# Single edits to a minibinder against a bacterial ribosomal subunit interface protein

The target was a bacterial ribosomal subunit interface protein.

Target sequence: MQIQVNTGHNIEMQKDRAAEISGVVESSLSHYSDHITRVEIHLSDENSDKKEGYEDMRCMLEARLKGSQPIAVKHQAESLDLAISGAADKLVRLLESTIGRRREQQRRRADPDPSEPDQELAKEL

Starting binder sequence: SEEELLFSLEEAREMAERKADVAAREEGKDKEKLEKAVDKFMKAYEEFQKSGKKGEDQIVYLGIFIDAFDKLIESQ

Predicted complex (target, then binder):
């Protein structure tokens, strides 16, 4: 799986730190590596608000999957490490439910589930 | 909870803008066209939120919109 680290304003990132973050996320997602083509990691410091510097760090993760739509999660925490670990945990939980449901549907049903979301809105893009 | 998994309009825009910034910086794509693509993405996501669909549908639809957005900015 390919991993990209993107930082927003207010976060300066050395290459060694970016490589460390990529390694942590890759390790967290290792059980799903055969299902994931790409992971994008978006890091930001949200300390532009009237709130005190409380849970200021945010990590957004996007996993691009083989044969299905991407999954995106977000987590905000007091530190960058906590934001990353929290987002990774959410992504793992979604991958477990998403991949488990797909395997069960393929095993028991040949036809697409008619409860699939309406895609008309996506066509406007 | 499912609310923890939902992207606000602000969060969705931030993610789309970061993807657009990478495309402009690393691929030399036209920033004005990328900004228009972000606006189209936000219009679609906002209309979806007004539709009242909830739960797992929101997660699936965000993924659908991200995929369409990626294809749109890639074509710029």
């Amino acid at each position: 799986m390919q991993i990209q680290v993107n930082t927003g304003h207010n976060i300066e990132m050395q290459k060694d730190r970016a490589a460390e973050i990529s390694g942590v996320v890759e390790s967290s997602l290792s059980h799903y590596s055969d299902h994931i083509t790409r992971v994008e990691i978006h890091l930001s410091d949200e300390n532009s608000d009237k709130k005190e510097g409380y849970e200021d760090m945010r990590c957004m993760l996007e996993a691009r999957l083989k044969g299905s739509q991407p999954i995106a999660v977000k987590h905000q925490a007091e530190s960058l490490d906590l934001a990353i670990s929290g987002a990774a945990d959410k992504l793992v939980r979604l991958l477990e439910s998403t991949i488990g449901r797909r395997r069960e549907q393929q095993r028991r049903r040949a036809d697409p589930d008619p409860s699939e979301p309406d895609q008309e809105l996506a066509k406007e893009l | 909870s499912e609310e923890e998994l939902l992207f606000s309009l602000e969060e969705a825009r931030e993610m789309a803008e970061r993807k657009a910034d990478v495309a402009a910086r690393e691929e030399g794509k036209d920033k004005e066209k990328l900004e228009k693509a972000v606006d189209k993405f936000m219009k679609a996501y906002e209309e979806f939120q007004k539709s009242g669909k909830k739960g797992e549908d929101q997660i699936v639809y965000l993924g659908i919109f991200i995929d369409a957005f990626d294809k749109l900015i890639e074509s710029q």

All structures described here were computed models, so every binding outcome is a prediction rather than a measurement.

## E4M

E4M gave a predicted loss in binding against the starting design, which served as the first template. In the binder's N-terminal loop, E4 had made a backbone hydrogen bond to target K74, a residue that M4 only grazed. Methionine has the same backbone groups, so the edit may have changed how the loop lay.

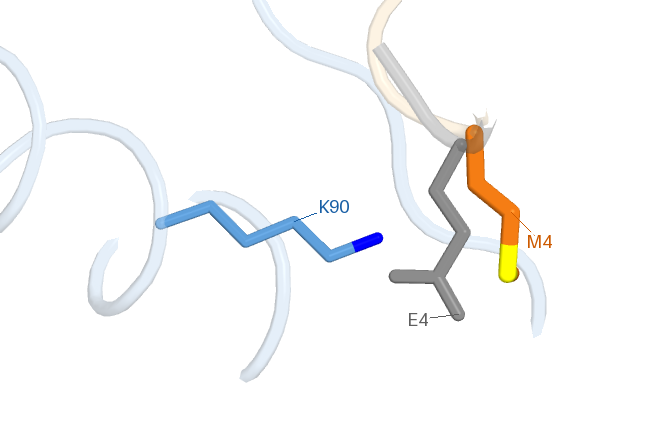
E4M beside target K90, with the old side chain in gray, the new one in orange and the target in blue. Only one of the repeated predictions is pictured each time, with dashes for its possible hydrogen bonds; a bond that most other predictions lack is treated as absent in the text.

## L62A

L62A was predicted to diminish binding sharply. L62, in binder helix 3, had made only marginal contact with target A72, yet the mutant could not be placed reliably on the target. That contact hardly explained the loss; the leucine may have supported the binder's own fold.

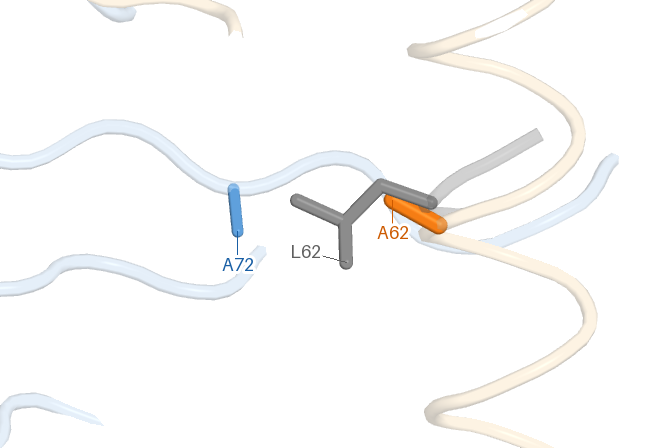
L62A shown with target A72.

## F41V

The modelled interface deteriorated with F41V. In binder helix 2, F41 had brushed target L125, and valine kept no consistent contact. Elsewhere, the binder gained some contacts but lost others, including the hydrogen bond from its E14 to target S44, suggesting an indirect effect of removing the ring.

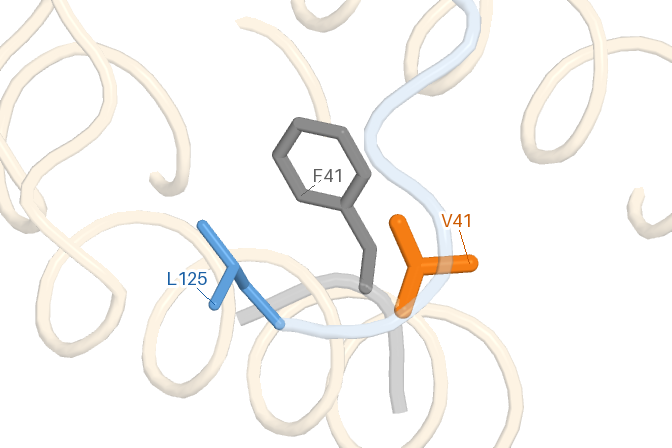
F41V shown with target L125.

## L5Q

L5Q was predicted to destabilize the complex. Binder loop residue L5 had rested against target K90 and L94, whereas glutamine only skimmed target K74 and L94. A polar amide probably made a poor partner for a surface formed by a leucine and the hydrocarbon stem of a lysine.

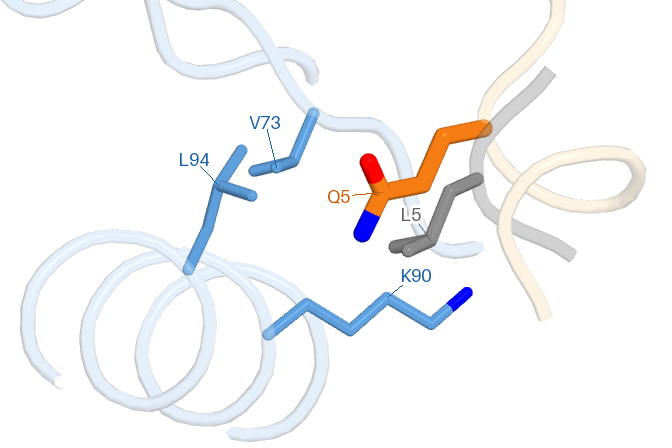
L5Q with target V73, K90 and L94.

## F7R

A large predicted loss followed F7R. From the binder's N-terminal loop, F7 had nestled against target M60, A72, V73 and K74; with arginine, no reliable binding arrangement emerged. The likely cause was the exchange of an aromatic ring for a positive charge on a largely nonpolar patch beside a lysine.

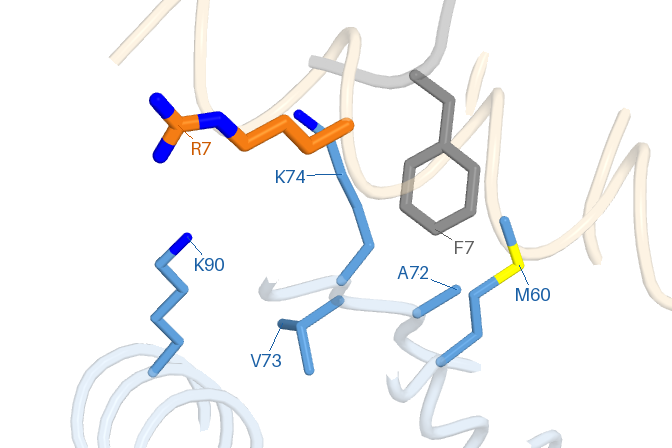
F7R laid onto the template's pose, with target M60, A72, V73, K74 and K90.

## D67I

D67I was predicted to destabilize the complex severely. D67, in binder helix 3, had formed a salt bridge with target R64 and lain against target P70. The mutant's position on the target was uncertain. Isoleucine offered nonpolar bulk but no charge, which suggested that the pairing with arginine mattered here.

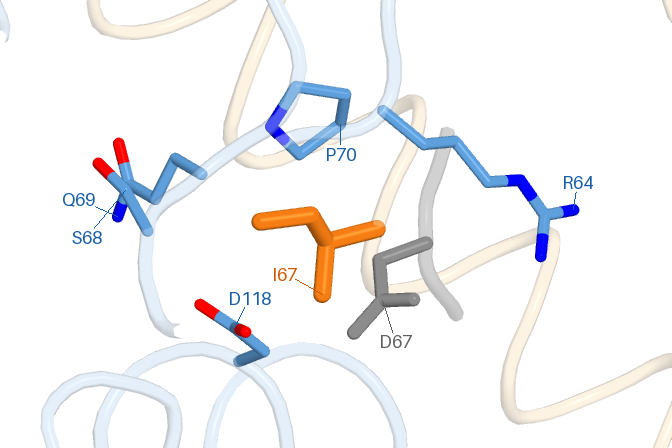
D67I with target R64, S68, Q69, P70 and D118.

## F48Y

F48Y brought a predicted loss, leaving the starting design as the template. F48, in binder helix 2, had lightly touched target L121, while tyrosine found no stable partner. The added hydroxyl may have disturbed packing within the binder, but the mixed contact changes elsewhere gave no clear explanation.

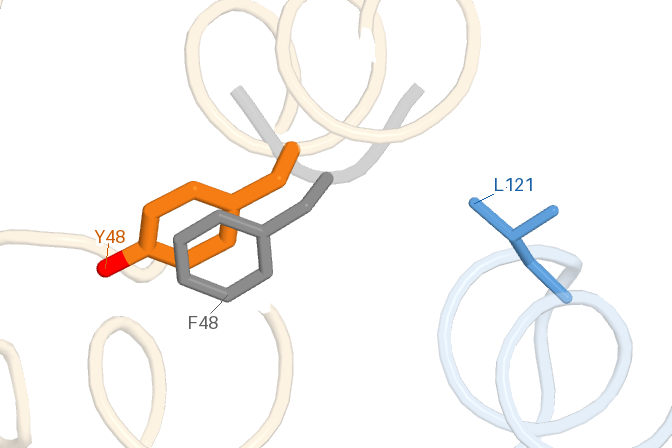
F48Y shown with target L121.

## L5Y

L5Y was predicted to boost binding, and this mutant became the template. Tyrosine kept the binder loop's contacts with target K90 and L94 and also reached target V73, although binder A44 lost contact with target L125. The broad ring probably covered this nonpolar surface more fully than leucine, where glutamine had covered it less.

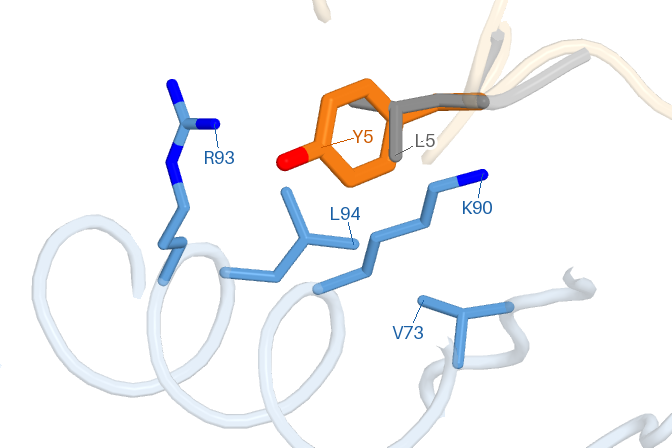
L5Y with target V73, K90, R93 and L94.

## R18M

With R18M the modelled interface improved, and the template became L5Y+R18M. R18, in binder helix 1, had lain against target H42 and S44 at the start, but against T7 and G8 after L5Y. Methionine contacted both target T7 and H42, perhaps because a flexible, uncharged chain suited this strand surface.

Binder Y5 also gained a hydrogen bond to the backbone of target K90, and binder E10 a salt bridge with target R58, so part of the benefit may have been indirect.

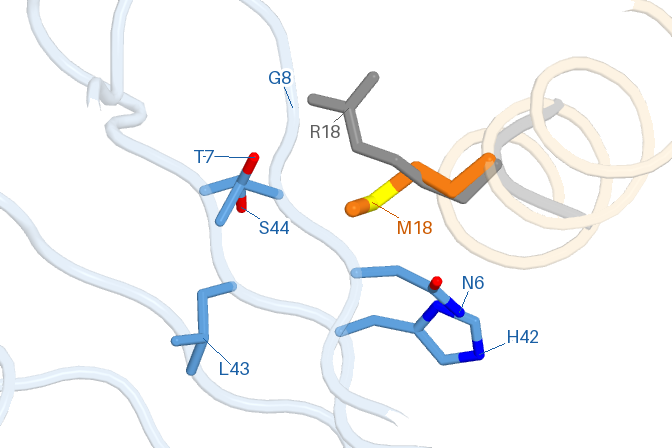
R18M with target N6, T7, G8, H42, L43 and S44.

## Y61M

Y61M left predicted binding about the same and was not carried forward. Y61, in binder helix 3, had leaned on target D118, while methionine held no regular contact. The ring's interaction with this target loop appeared dispensable.

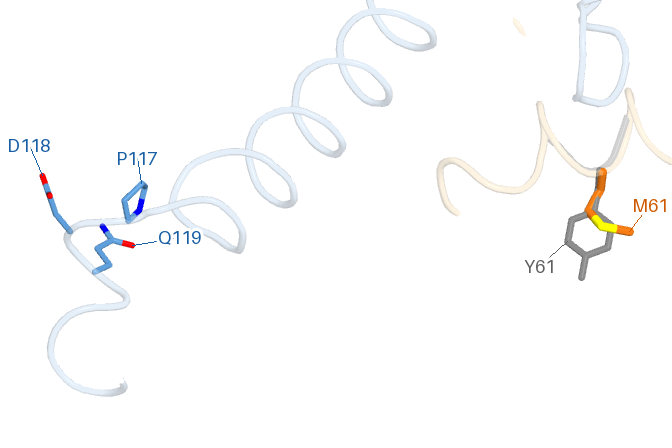
Y61M with target P117, D118 and Q119.

## E11D

E11D was predicted to diminish binding. In binder helix 1, both acids formed salt bridges with target R58 and K74 and touched target M60, but the shorter aspartate lost the close packing with R58. Binder E10 also lost its bridge to target R58, and binder E14 its contact with target M60. Reach seemed to matter as well as charge.

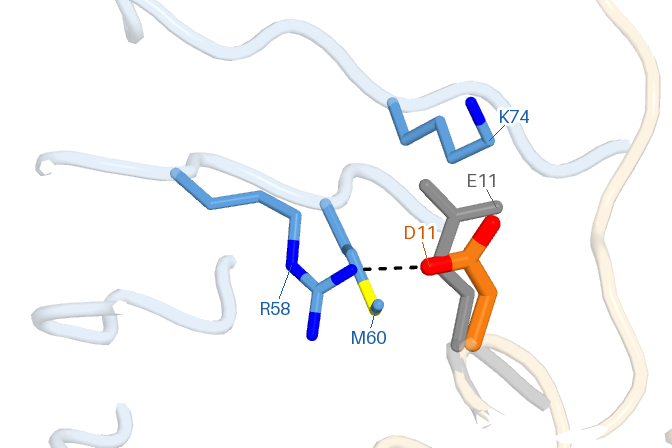
E11D with target R58, M60 and K74.

## V60T

The modelled interface was essentially unchanged by V60T, and the template was retained. Valine and the similarly shaped threonine both made only glancing contact with target Q69 from binder helix 3. This peripheral position apparently accepted a hydroxyl without profiting from it.

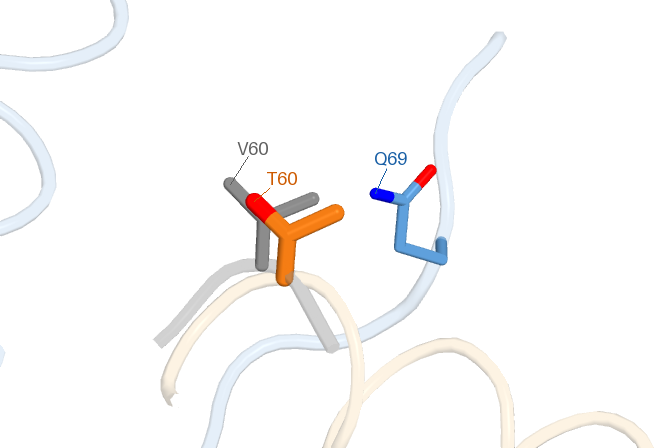
V60T shown with target Q69.

## M15Q

The modelled interface deteriorated greatly with M15Q. M15, in binder helix 1, had sat against target M60. Glutamine instead met target I71 and A72, hydrogen bonding to the latter's backbone, and the binder shifted on the target. Binder Y5 lost its contact with target V73 and its hydrogen bond to target K90. The nonpolar methionine pairing had probably helped hold the binder in register.

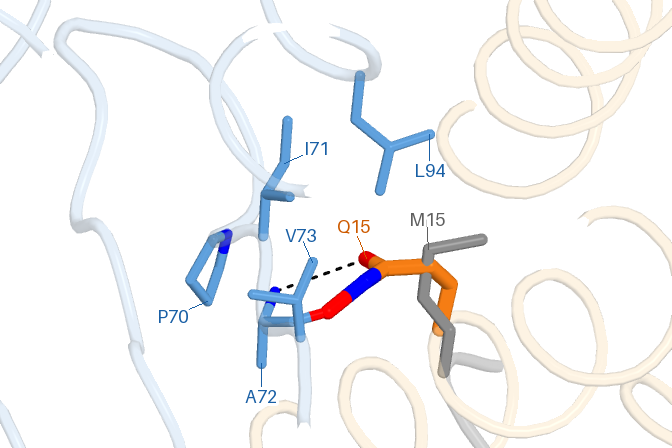
M15Q with the old binder laid onto the new pose, beside target P70, I71, A72, V73 and L94.

## E47R

E47R produced neither a clear predicted gain nor a loss, and was not adopted. Both side chains lay against target L121 from binder helix 2. Tolerance of the charge reversal suggested that this contact relied on their hydrocarbon stems.

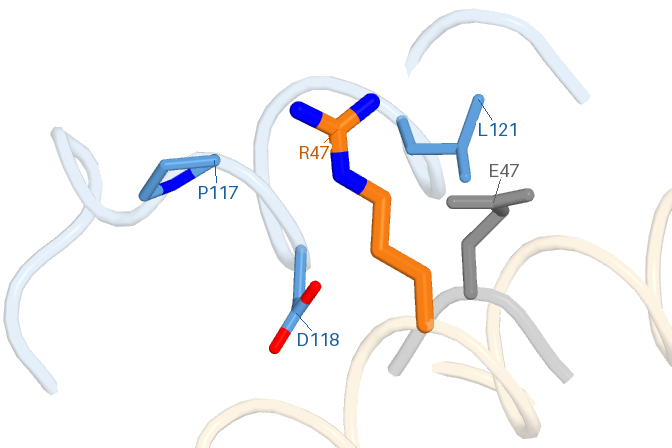
E47R with target P117, D118 and L121.

## Y5R

Y5R was predicted to destabilize the complex. Binder Y5 had covered target V73, K90 and L94 and hydrogen bonded to the K90 backbone; arginine sustained none of this. Like glutamine, it was probably too polar for the patch, and nearby target K90 and R93 may also have repelled it.

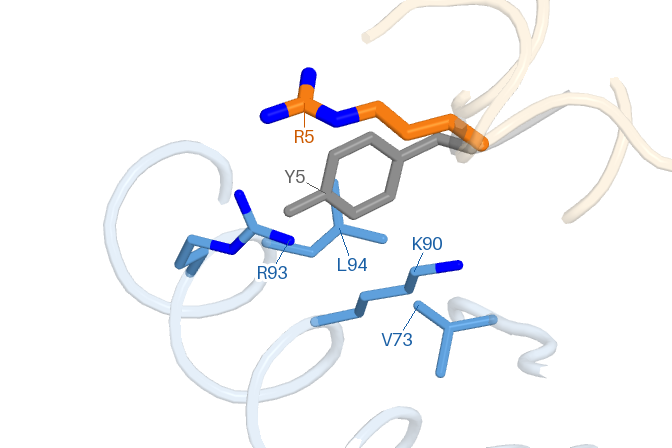
Y5R with target V73, K90, R93 and L94.

## L72E

Predicted binding held roughly level with L72E, so the template stayed. L72, in binder helix 3, had only just reached target L125, and glutamate made no lasting contact. As with E47R, the hydrogen bond from binder Y5 to target K90 disappeared at no evident cost, suggesting that the tyrosine contributed mainly through its ring.

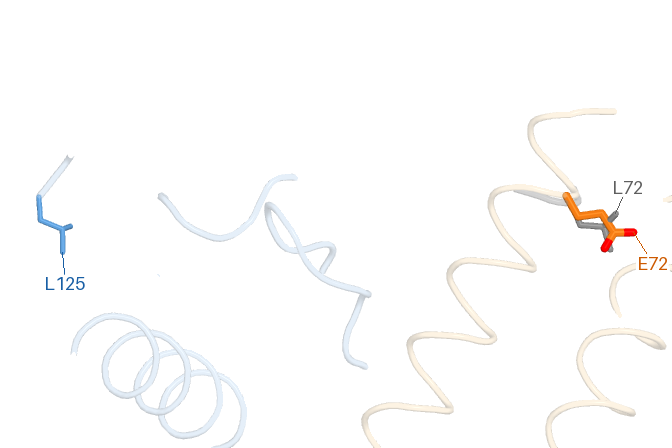
L72E shown with target L125.

## The final design: L5Y+R18M

The best design overall was L5Y+R18M, with a large predicted gain in binding over the start.

Final binder sequence: SEEEYLFSLEEAREMAEMKADVAAREEGKDKEKLEKAVDKFMKAYEEFQKSGKKGEDQIVYLGIFIDAFDKLIESQ

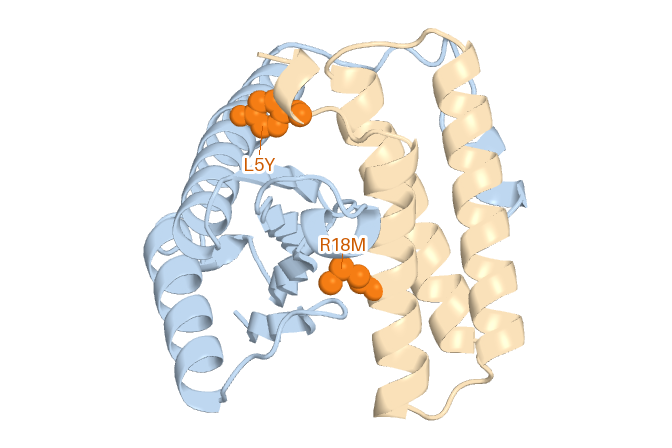
The whole final complex, with the target in pale blue, the binder in pale orange and the side chains changed by L5Y+R18M as orange spheres.

## What this target wants from a binder

The predictions favored aromatic residues in the binder's N-terminal loop: Y5 against target V73, K90 and L94, and F7 against target M60, A72, V73 and K74. In binder helix 1 they favored flexible nonpolar side chains, with M15 on target M60 and M18 on target T7 and H42.

They also favored acids facing the target's basic residues. Binder E11 appeared to need glutamate's length to fit against target R58 and K74, while binder D67 paired with target R64. Binder F41, F48 and L62 were best left intact despite scant target contact, possibly because they supported the fold.

The changes to avoid, according to the models, were glutamine or arginine at binder position 5, arginine at 7, a shorter acid at 11, glutamine at 15 and a nonpolar replacement for the acid at 67. Binder positions 47, 60, 61 and 72 each tolerated the one substitution tried, making them the likeliest places to adjust other properties at little cost to predicted binding.